# Nanobody variants against a nucleotidyltransferase domain-containing protein

The target is a nucleotidyltransferase domain-containing protein from Gammaproteobacteria.

Target sequence: MDTQLQQISQWLATQPDIRLAVGFGSVAEGTAKPDSDIDIAVRAEQPLDAERKMALIEGIASLAGRTVDLVDLARIGEPLRGEVLRGQRLFGSDEDWAEQMLRHIYDNEDFVPYVRRLLAERRERWLR

Starting nanobody, numbered sequentially along the chain: QVQLQESGGGLVQAGGSLRLSCAASGYTSGLLGTAWYRQAPGKEREFVAAITYLGSPEYADSVKGRFTISRDNAKNTVYLQMNSLKPEDTAVYYCAAFVIRGSGPEEYWGQGTQVTVSS

The predicted pose of the binder on its target:
């Protein structure tokens, strides 16, 4: 994990209302330029209001020393959720992560066609 | 250690009914959905019915109107009520759970339960 992302993760984990934190975008992918924004997504106990969102942005920005783009997972849809889920989970339970993945799959797929495709793709691994 | 246990199979006359159960353990979250598949001798495994995390049922055309899938969340059990059974329904019935683990869904299968419909 990037040292900067590690510091951000540690600070966010001290916030009692934050259940899940994800780094995404160019910094998480290792393609960031020195002036790239830091893209962070969070899931809090409740959807963030403007005051709380600003407080989190200010805290992250003081650690990163550059512009922060903060995403509230409770308030977004697709395709942004898919982009976040390709990022790096900084912390959070498997349950909280699975909630986001369920929303993503449900919003993008019908169940039976999706699992038919999944099983077909795994057939070589499964059946030989 | 996700575990699935099917029950309720057996021998029944054509026109009869059976209720299959799929009891699940080893997960508390991440369930995408549960499905029933069946396999007759010499045939490929085929989809029968599914129920999503949100409770939406889906059926293969060959069983619509005769089979009903349902879920009891308190017992973590999915049921397949099979009515108006036909000899062509004879198969081993498997339940499958699709559970989000890590970055995506993993499939888990039960051992199967035999359903035999005699004429």

All structures and binding effects described here are computed, not measured.

## The base of CDR3 and the glycines of CDR1

Versus the starting design, E106D is predicted to bind better. This CDR3 residue forms a salt bridge with target R122, and aspartate keeps it with a side chain one carbon shorter. The pose shifts: binder L32 trades target I105 and Y114 for A98 and M101, binder L54 reaches target L102, and binder S29 leaves target E95. The benefit may come from this reseating more than from the charge pair. The E106D candidate becomes the working design.

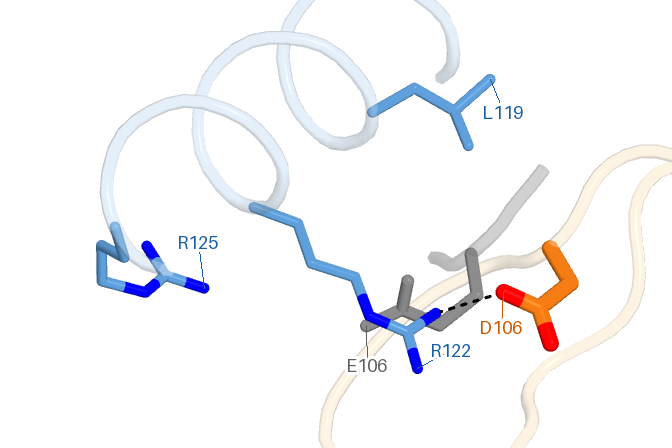
E106D, with the old side chain in gray, the new one in orange, and target L119, R122 and R125 in blue. Only one of the repeated predictions is pictured each time, with dashes for its possible hydrogen bonds; the discussion ignores those that don't recur across predictions.

The next candidate is G30R, and the predicted verdict is a greatly impaired binder. In CDR1, G30 only grazes target D94, E95 and A98. Arginine might seem suited to those acidic neighbors, but the candidate cannot be placed reliably on the target. The site may lack room for a side chain, or the loop may need glycine's backbone freedom.

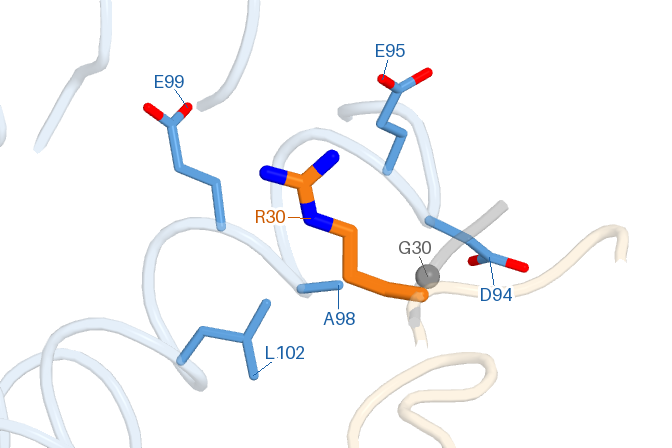
G30R beside target D94, E95, A98, E99 and L102.

In the G33L candidate, the modelled interaction with the target is much weakened. G33, also in CDR1, makes only glancing contact with target F111. Leucine could in principle add hydrophobic contact there, yet no dependable binding arrangement emerges. Its bulk plausibly takes up space that the target's ring needs.

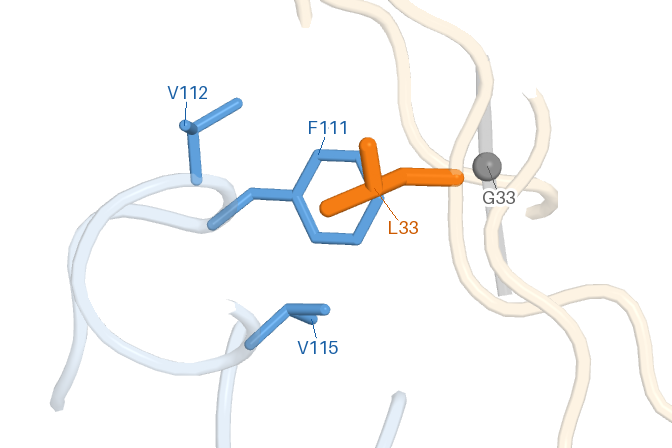
G33L, laid onto the earlier design's pose, with target F111, V112 and V115.

## CDR3 along target L118 and R122

G104Q is predicted to strongly disfavor complex formation. Binder G104 hydrogen bonds to target R122 through its backbone, whereas glutamine simply rests against that arginine. Binder T52 gains contacts with target L102 and Y106, while binder A50 loses target F111. The added contacts apparently cannot make up for the lost bond, or for a loop shape that may depend on glycine.

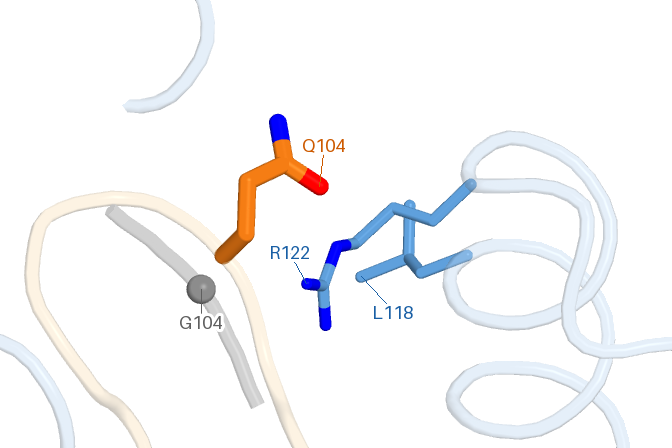
G104Q with target L118 and R122.

P105V, when placed in the working design, shifts predicted binding favorably. Proline lies against target L118 and L119 and makes a backbone hydrogen bond to R122, and valine keeps all but the L119 contact. Binder T52 gains target L102 and a hydrogen bond to Y106, and binder L54 reaches target R103. In exchange, binder G104 and D106 lose their bonds to target R122, and binder I100 loses target M101. Removing the proline ring may let the nanobody settle better on its CDR2 side. The G104 bond is evidently dispensable here, which makes loop shape the likelier problem with G104Q. P105V is carried forward.

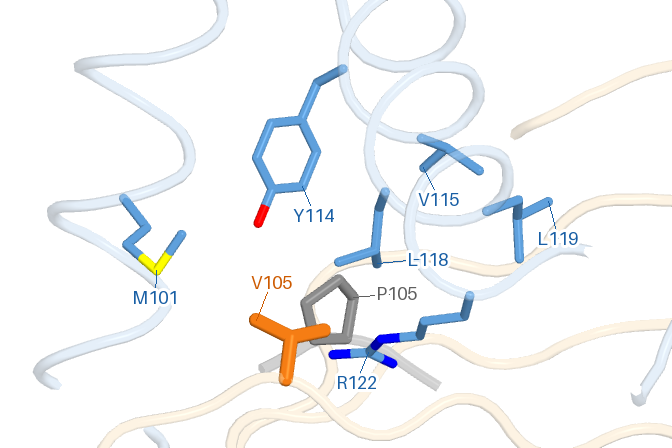
P105V among target M101, Y114, V115, L118, L119 and R122.

Predicted binding strength for E107T is far lower than for the working design. Binder E107 forms a salt bridge with target R122, which D106 no longer does. Threonine is short and neutral, and the candidate has no trustworthy placement, suggesting that this charge pair anchors the end of CDR3.

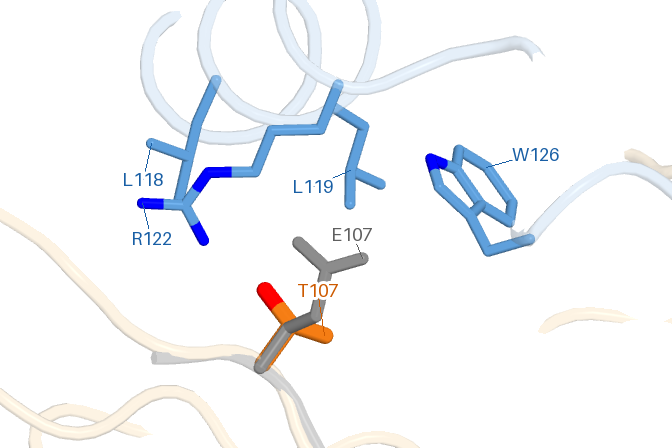
E107T, overlaid on the earlier design's pose, with target L118, L119, R122 and W126.

## CDR1 and CDR2, from target D94 to V112

Versus the working design, G30S is predicted to bind far worse. Where glycine skims target D94, E95 and A98, serine makes firmer contact with D94, and farther away binder F98 loses target L118. Since even a small side chain is costly, arginine's length and charge are unlikely to be the whole explanation for G30R.

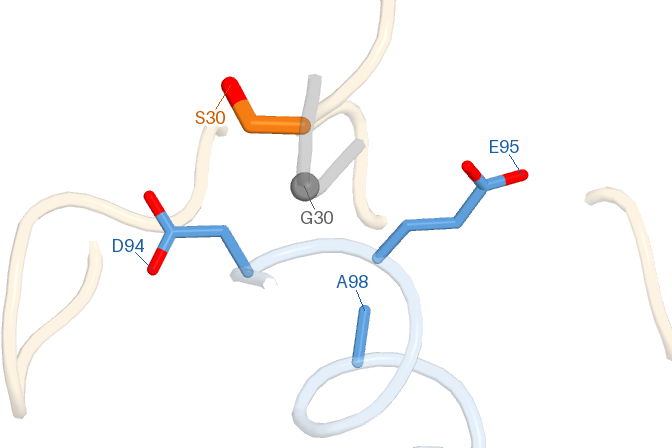
G30S next to target D94, E95 and A98.

For the G30A + E58L candidate, the computed verdict is a severely impaired binder, with no reliable position on the target. G30A again replaces the glycine facing target D94, E95 and A98. In CDR2, E58 sits near the like charge of target D110, but it also touches target F111 and V112 and hydrogen bonds to their backbone. Leucine would remove both the repulsion and the bonds. The two mutations cannot be separated, although the other results at position 30 suggest that G30A could be enough.

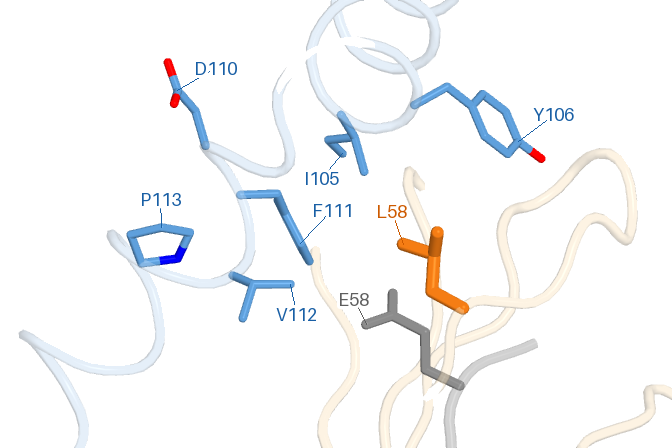
E58L with target Y106, D110, F111, V112 and their neighbors.

In the L54D candidate, the predicted interaction is weakened. In CDR2, L54 lies against target L102, R103 and Y106, while aspartate finds no lasting partner. Binder T52 also loses target L102 and its hydrogen bond to Y106, and binder L32 moves from target A98 to I105 and Y106. This patch appears to prefer a nonpolar side chain to an acid, despite the nearby arginine.

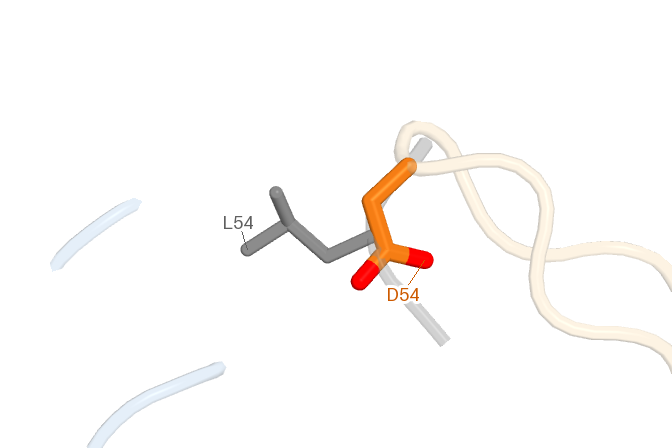
L54D, with the old binder laid onto the new pose and no target residue close enough to be drawn.

S56D is expected to disfavor complex formation by a wide margin. Serine at this CDR2 position has no consistent target contact, and aspartate reaches target Y106. However, binder L54 loses target R103, and binder E58 loses its packing against target F111 and its hydrogen bond to the V112 backbone. A further negative charge near binder E58 may unsettle this part of the loop.

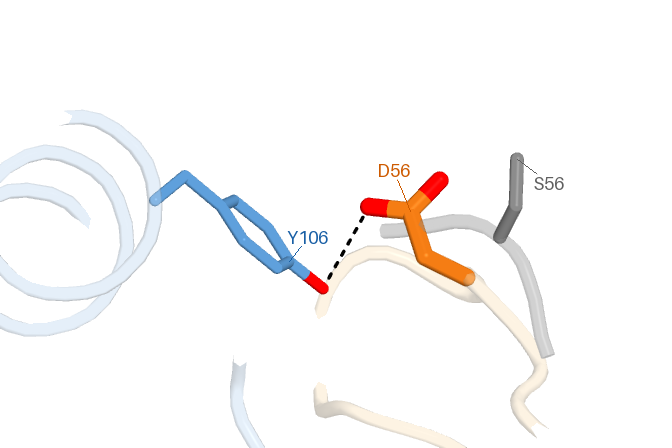
S56D beside target Y106, with the old binder laid onto the new pose.

## CDR3 between target R89 and R122

V99F + G102D, when placed in the working design, shifts computed binding favorably. Neither valine nor phenylalanine at binder position 99 keeps a steady hold on the target. At position 102, a backbone hydrogen bond to target R89, a strand residue, gives way to a salt bridge. Binder S29 gains a hydrogen bond to target D94, binder I100 trades target D94 for M101, and binder E58 loses its packing against target F111. The salt bridge is an appealing explanation, but neither mutation is tested alone, and F99 could act through loop shape. Both are carried forward.

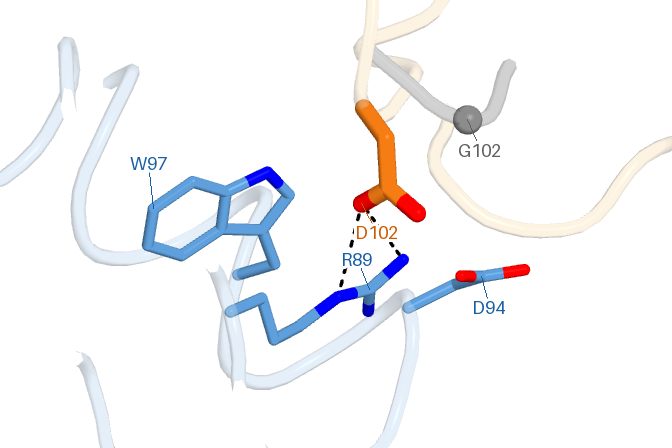
G102D with target R89, D94 and W97.

Modelled binding strength for E107W falls far below that of the working design. Tryptophan offers a broad surface but cannot reproduce glutamate's salt bridge to target R122, and no convincing complex results. A small and a large neutral replacement now fare alike, which points to the missing charge as the shared cause.

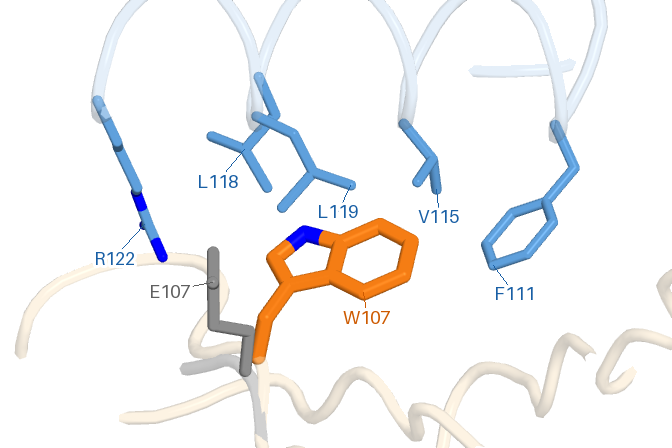
E107W, laid onto the earlier design's pose, with target F111, V115, L118, L119 and R122.

Versus the working design, I100A is predicted to bind better. Isoleucine touches W97, A98 and M101 on a target helix, and alanine keeps A98 and M101. Binder R101 gains a backbone hydrogen bond to target W97, binder V105 reaches target Y114, and binder E58 is no longer close to target D110. Dropping the branched side chain may let the CDR3 backbone approach the helix more comfortably. I100A joins the working design.

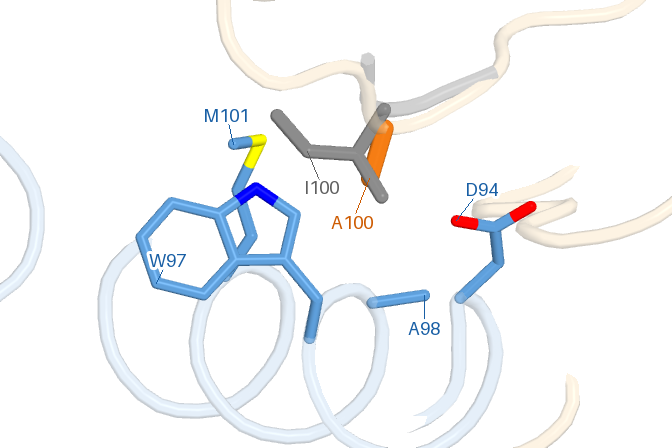
I100A facing target D94, W97, A98 and M101.

For the A100F candidate, the predicted verdict is a roughly equivalent binder. Phenylalanine keeps alanine's contacts with target A98 and M101 and adds L85 and W97. Binder E58 gains a hydrogen bond to the backbone of target V112 but is again near the like charge of D110. Because a large ring fits, isoleucine's drawback may be its branching next to the backbone more than its size. The extra contacts bring no clear predicted gain, and A100 stays.

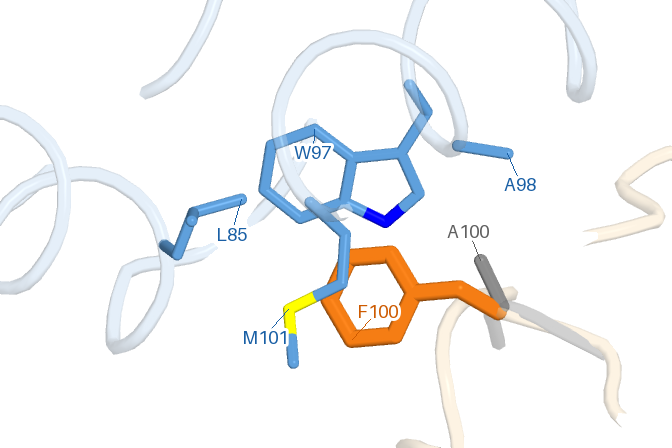
A100F with target L85, W97, A98 and M101.

## Around target Y106, V112 and D94

T52L + V105Y is predicted to strongly disfavor complex formation. In CDR2, T52 touches target L102 and F111 and hydrogen bonds to Y106. In CDR3, V105 meets target Y114 and L118, with a backbone hydrogen bond to R122. Leucine lacks threonine's hydroxyl and tyrosine may crowd the target helix, but the candidate's placement is too uncertain to read, and either mutation could be responsible.

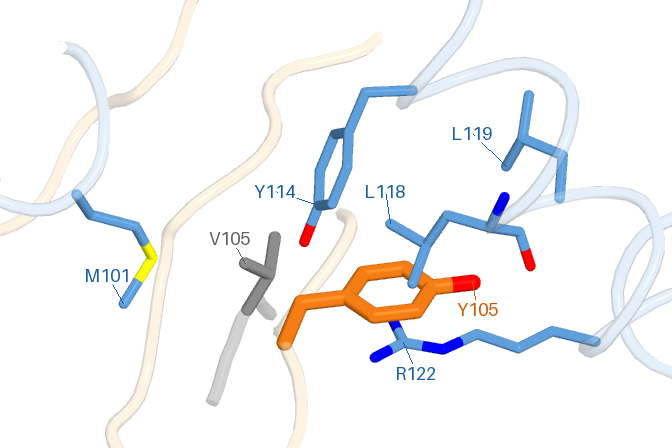
V105Y, overlaid on the earlier design's pose, with target M101, Y114, L118, L119 and R122.

With S29G, the modelled interaction is about preserved. Serine in CDR1 touches and hydrogen bonds to target D94, while glycine only brushes D94 and E95. Binder Y27 comes to rest against target D94, which may compensate, and binder E58 again lies near target D110. The serine's bond seems dispensable, but with no advantage to the change, S29 stays.

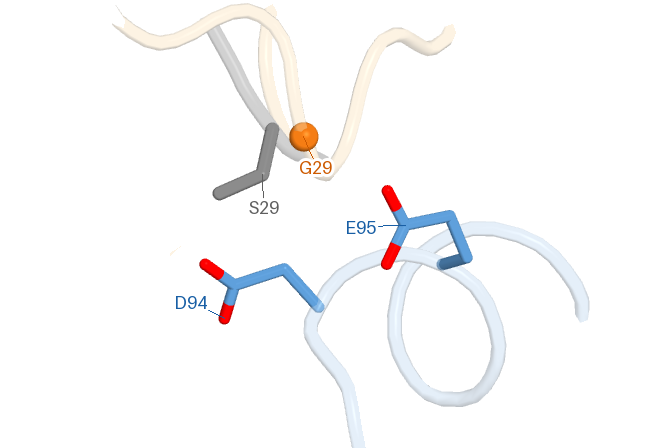
S29G near target D94 and E95.

E58W, when placed in the working design, shifts predicted binding sharply for the worse. Glutamate touches target V112, and tryptophan extends that contact to Y106 and D110, while binder F98 loses target L118. The ring may displace the nanobody enough to loosen its hydrophobic contacts, though the visible changes hardly explain so large a drop.

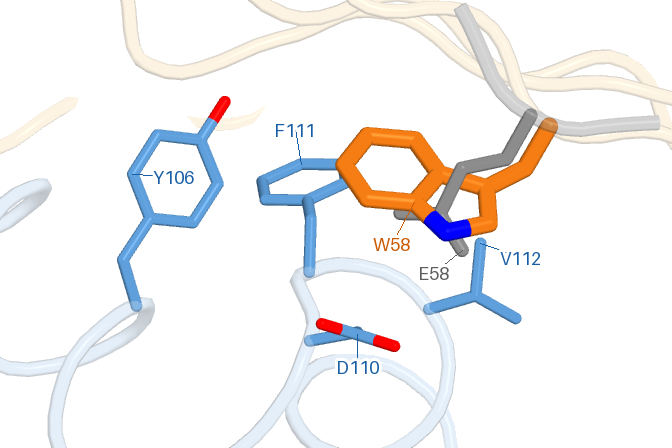
E58W with target Y106, D110, F111 and V112.

Expected binding strength for E58F is much lower than for the working design. Phenylalanine replaces the glutamate beside target V112, and the candidate finds no credible binding mode. Every hydrophobic replacement tried here fares badly, though leucine is tested only alongside G30A. This target loop may prefer a polar partner able to accept backbone hydrogen bonds, as E58 does in some of the models.

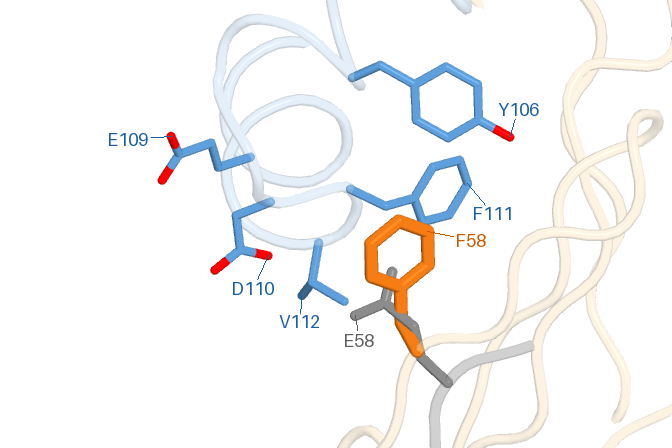
E58F with target Y106, E109, D110, F111 and V112.

## The whole interface

The best design in the series carries V99F + I100A + G102D + P105V + E106D. It is predicted to bind far better than the start, and its interface is modelled with confidence.

Final sequence: QVQLQESGGGLVQAGGSLRLSCAASGYTSGLLGTAWYRQAPGKEREFVAAITYLGSPEYADSVKGRFTISRDNAKNTVYLQMNSLKPEDTAVYYCAAFFARDSGVDEYWGQGTQVTVSS

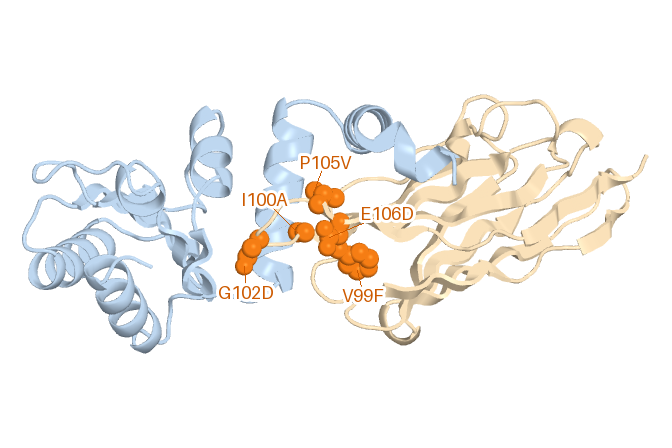
The final complex, with the target in pale blue, the binder in pale orange, and side chains that differ from the start as orange spheres.

The predictions favor a binder that covers the target's hydrophobic helical surface and pairs acids with the arginines on either side. Binder F98 meets target F111, V115, L118 and L119, supported by framework Y37, F47 and W109. Binder L32, T52, Y53 and L54 cover the target stretch from A98 to Y106, with T52 adding a hydrogen bond. Of these, only L54 is varied alone, and leucine is favored over aspartate. Binder E107 appears to need its negative charge for target R122, while D102, favored together with F99, pairs with target R89.

Elsewhere in CDR3, the predictions prefer alanine or phenylalanine to isoleucine at 100, valine to proline at 105, and aspartate to glutamate at 106. In CDR1, position 29 accepts serine or glycine. The predictions favor keeping glycine at binder positions 30, 33 and 104, and avoiding aspartate at 54 and 56, aromatic rings in place of E58, and neutral residues at 107. Throughout, they reward the fit of the whole nanobody more than extra contact at the mutated position.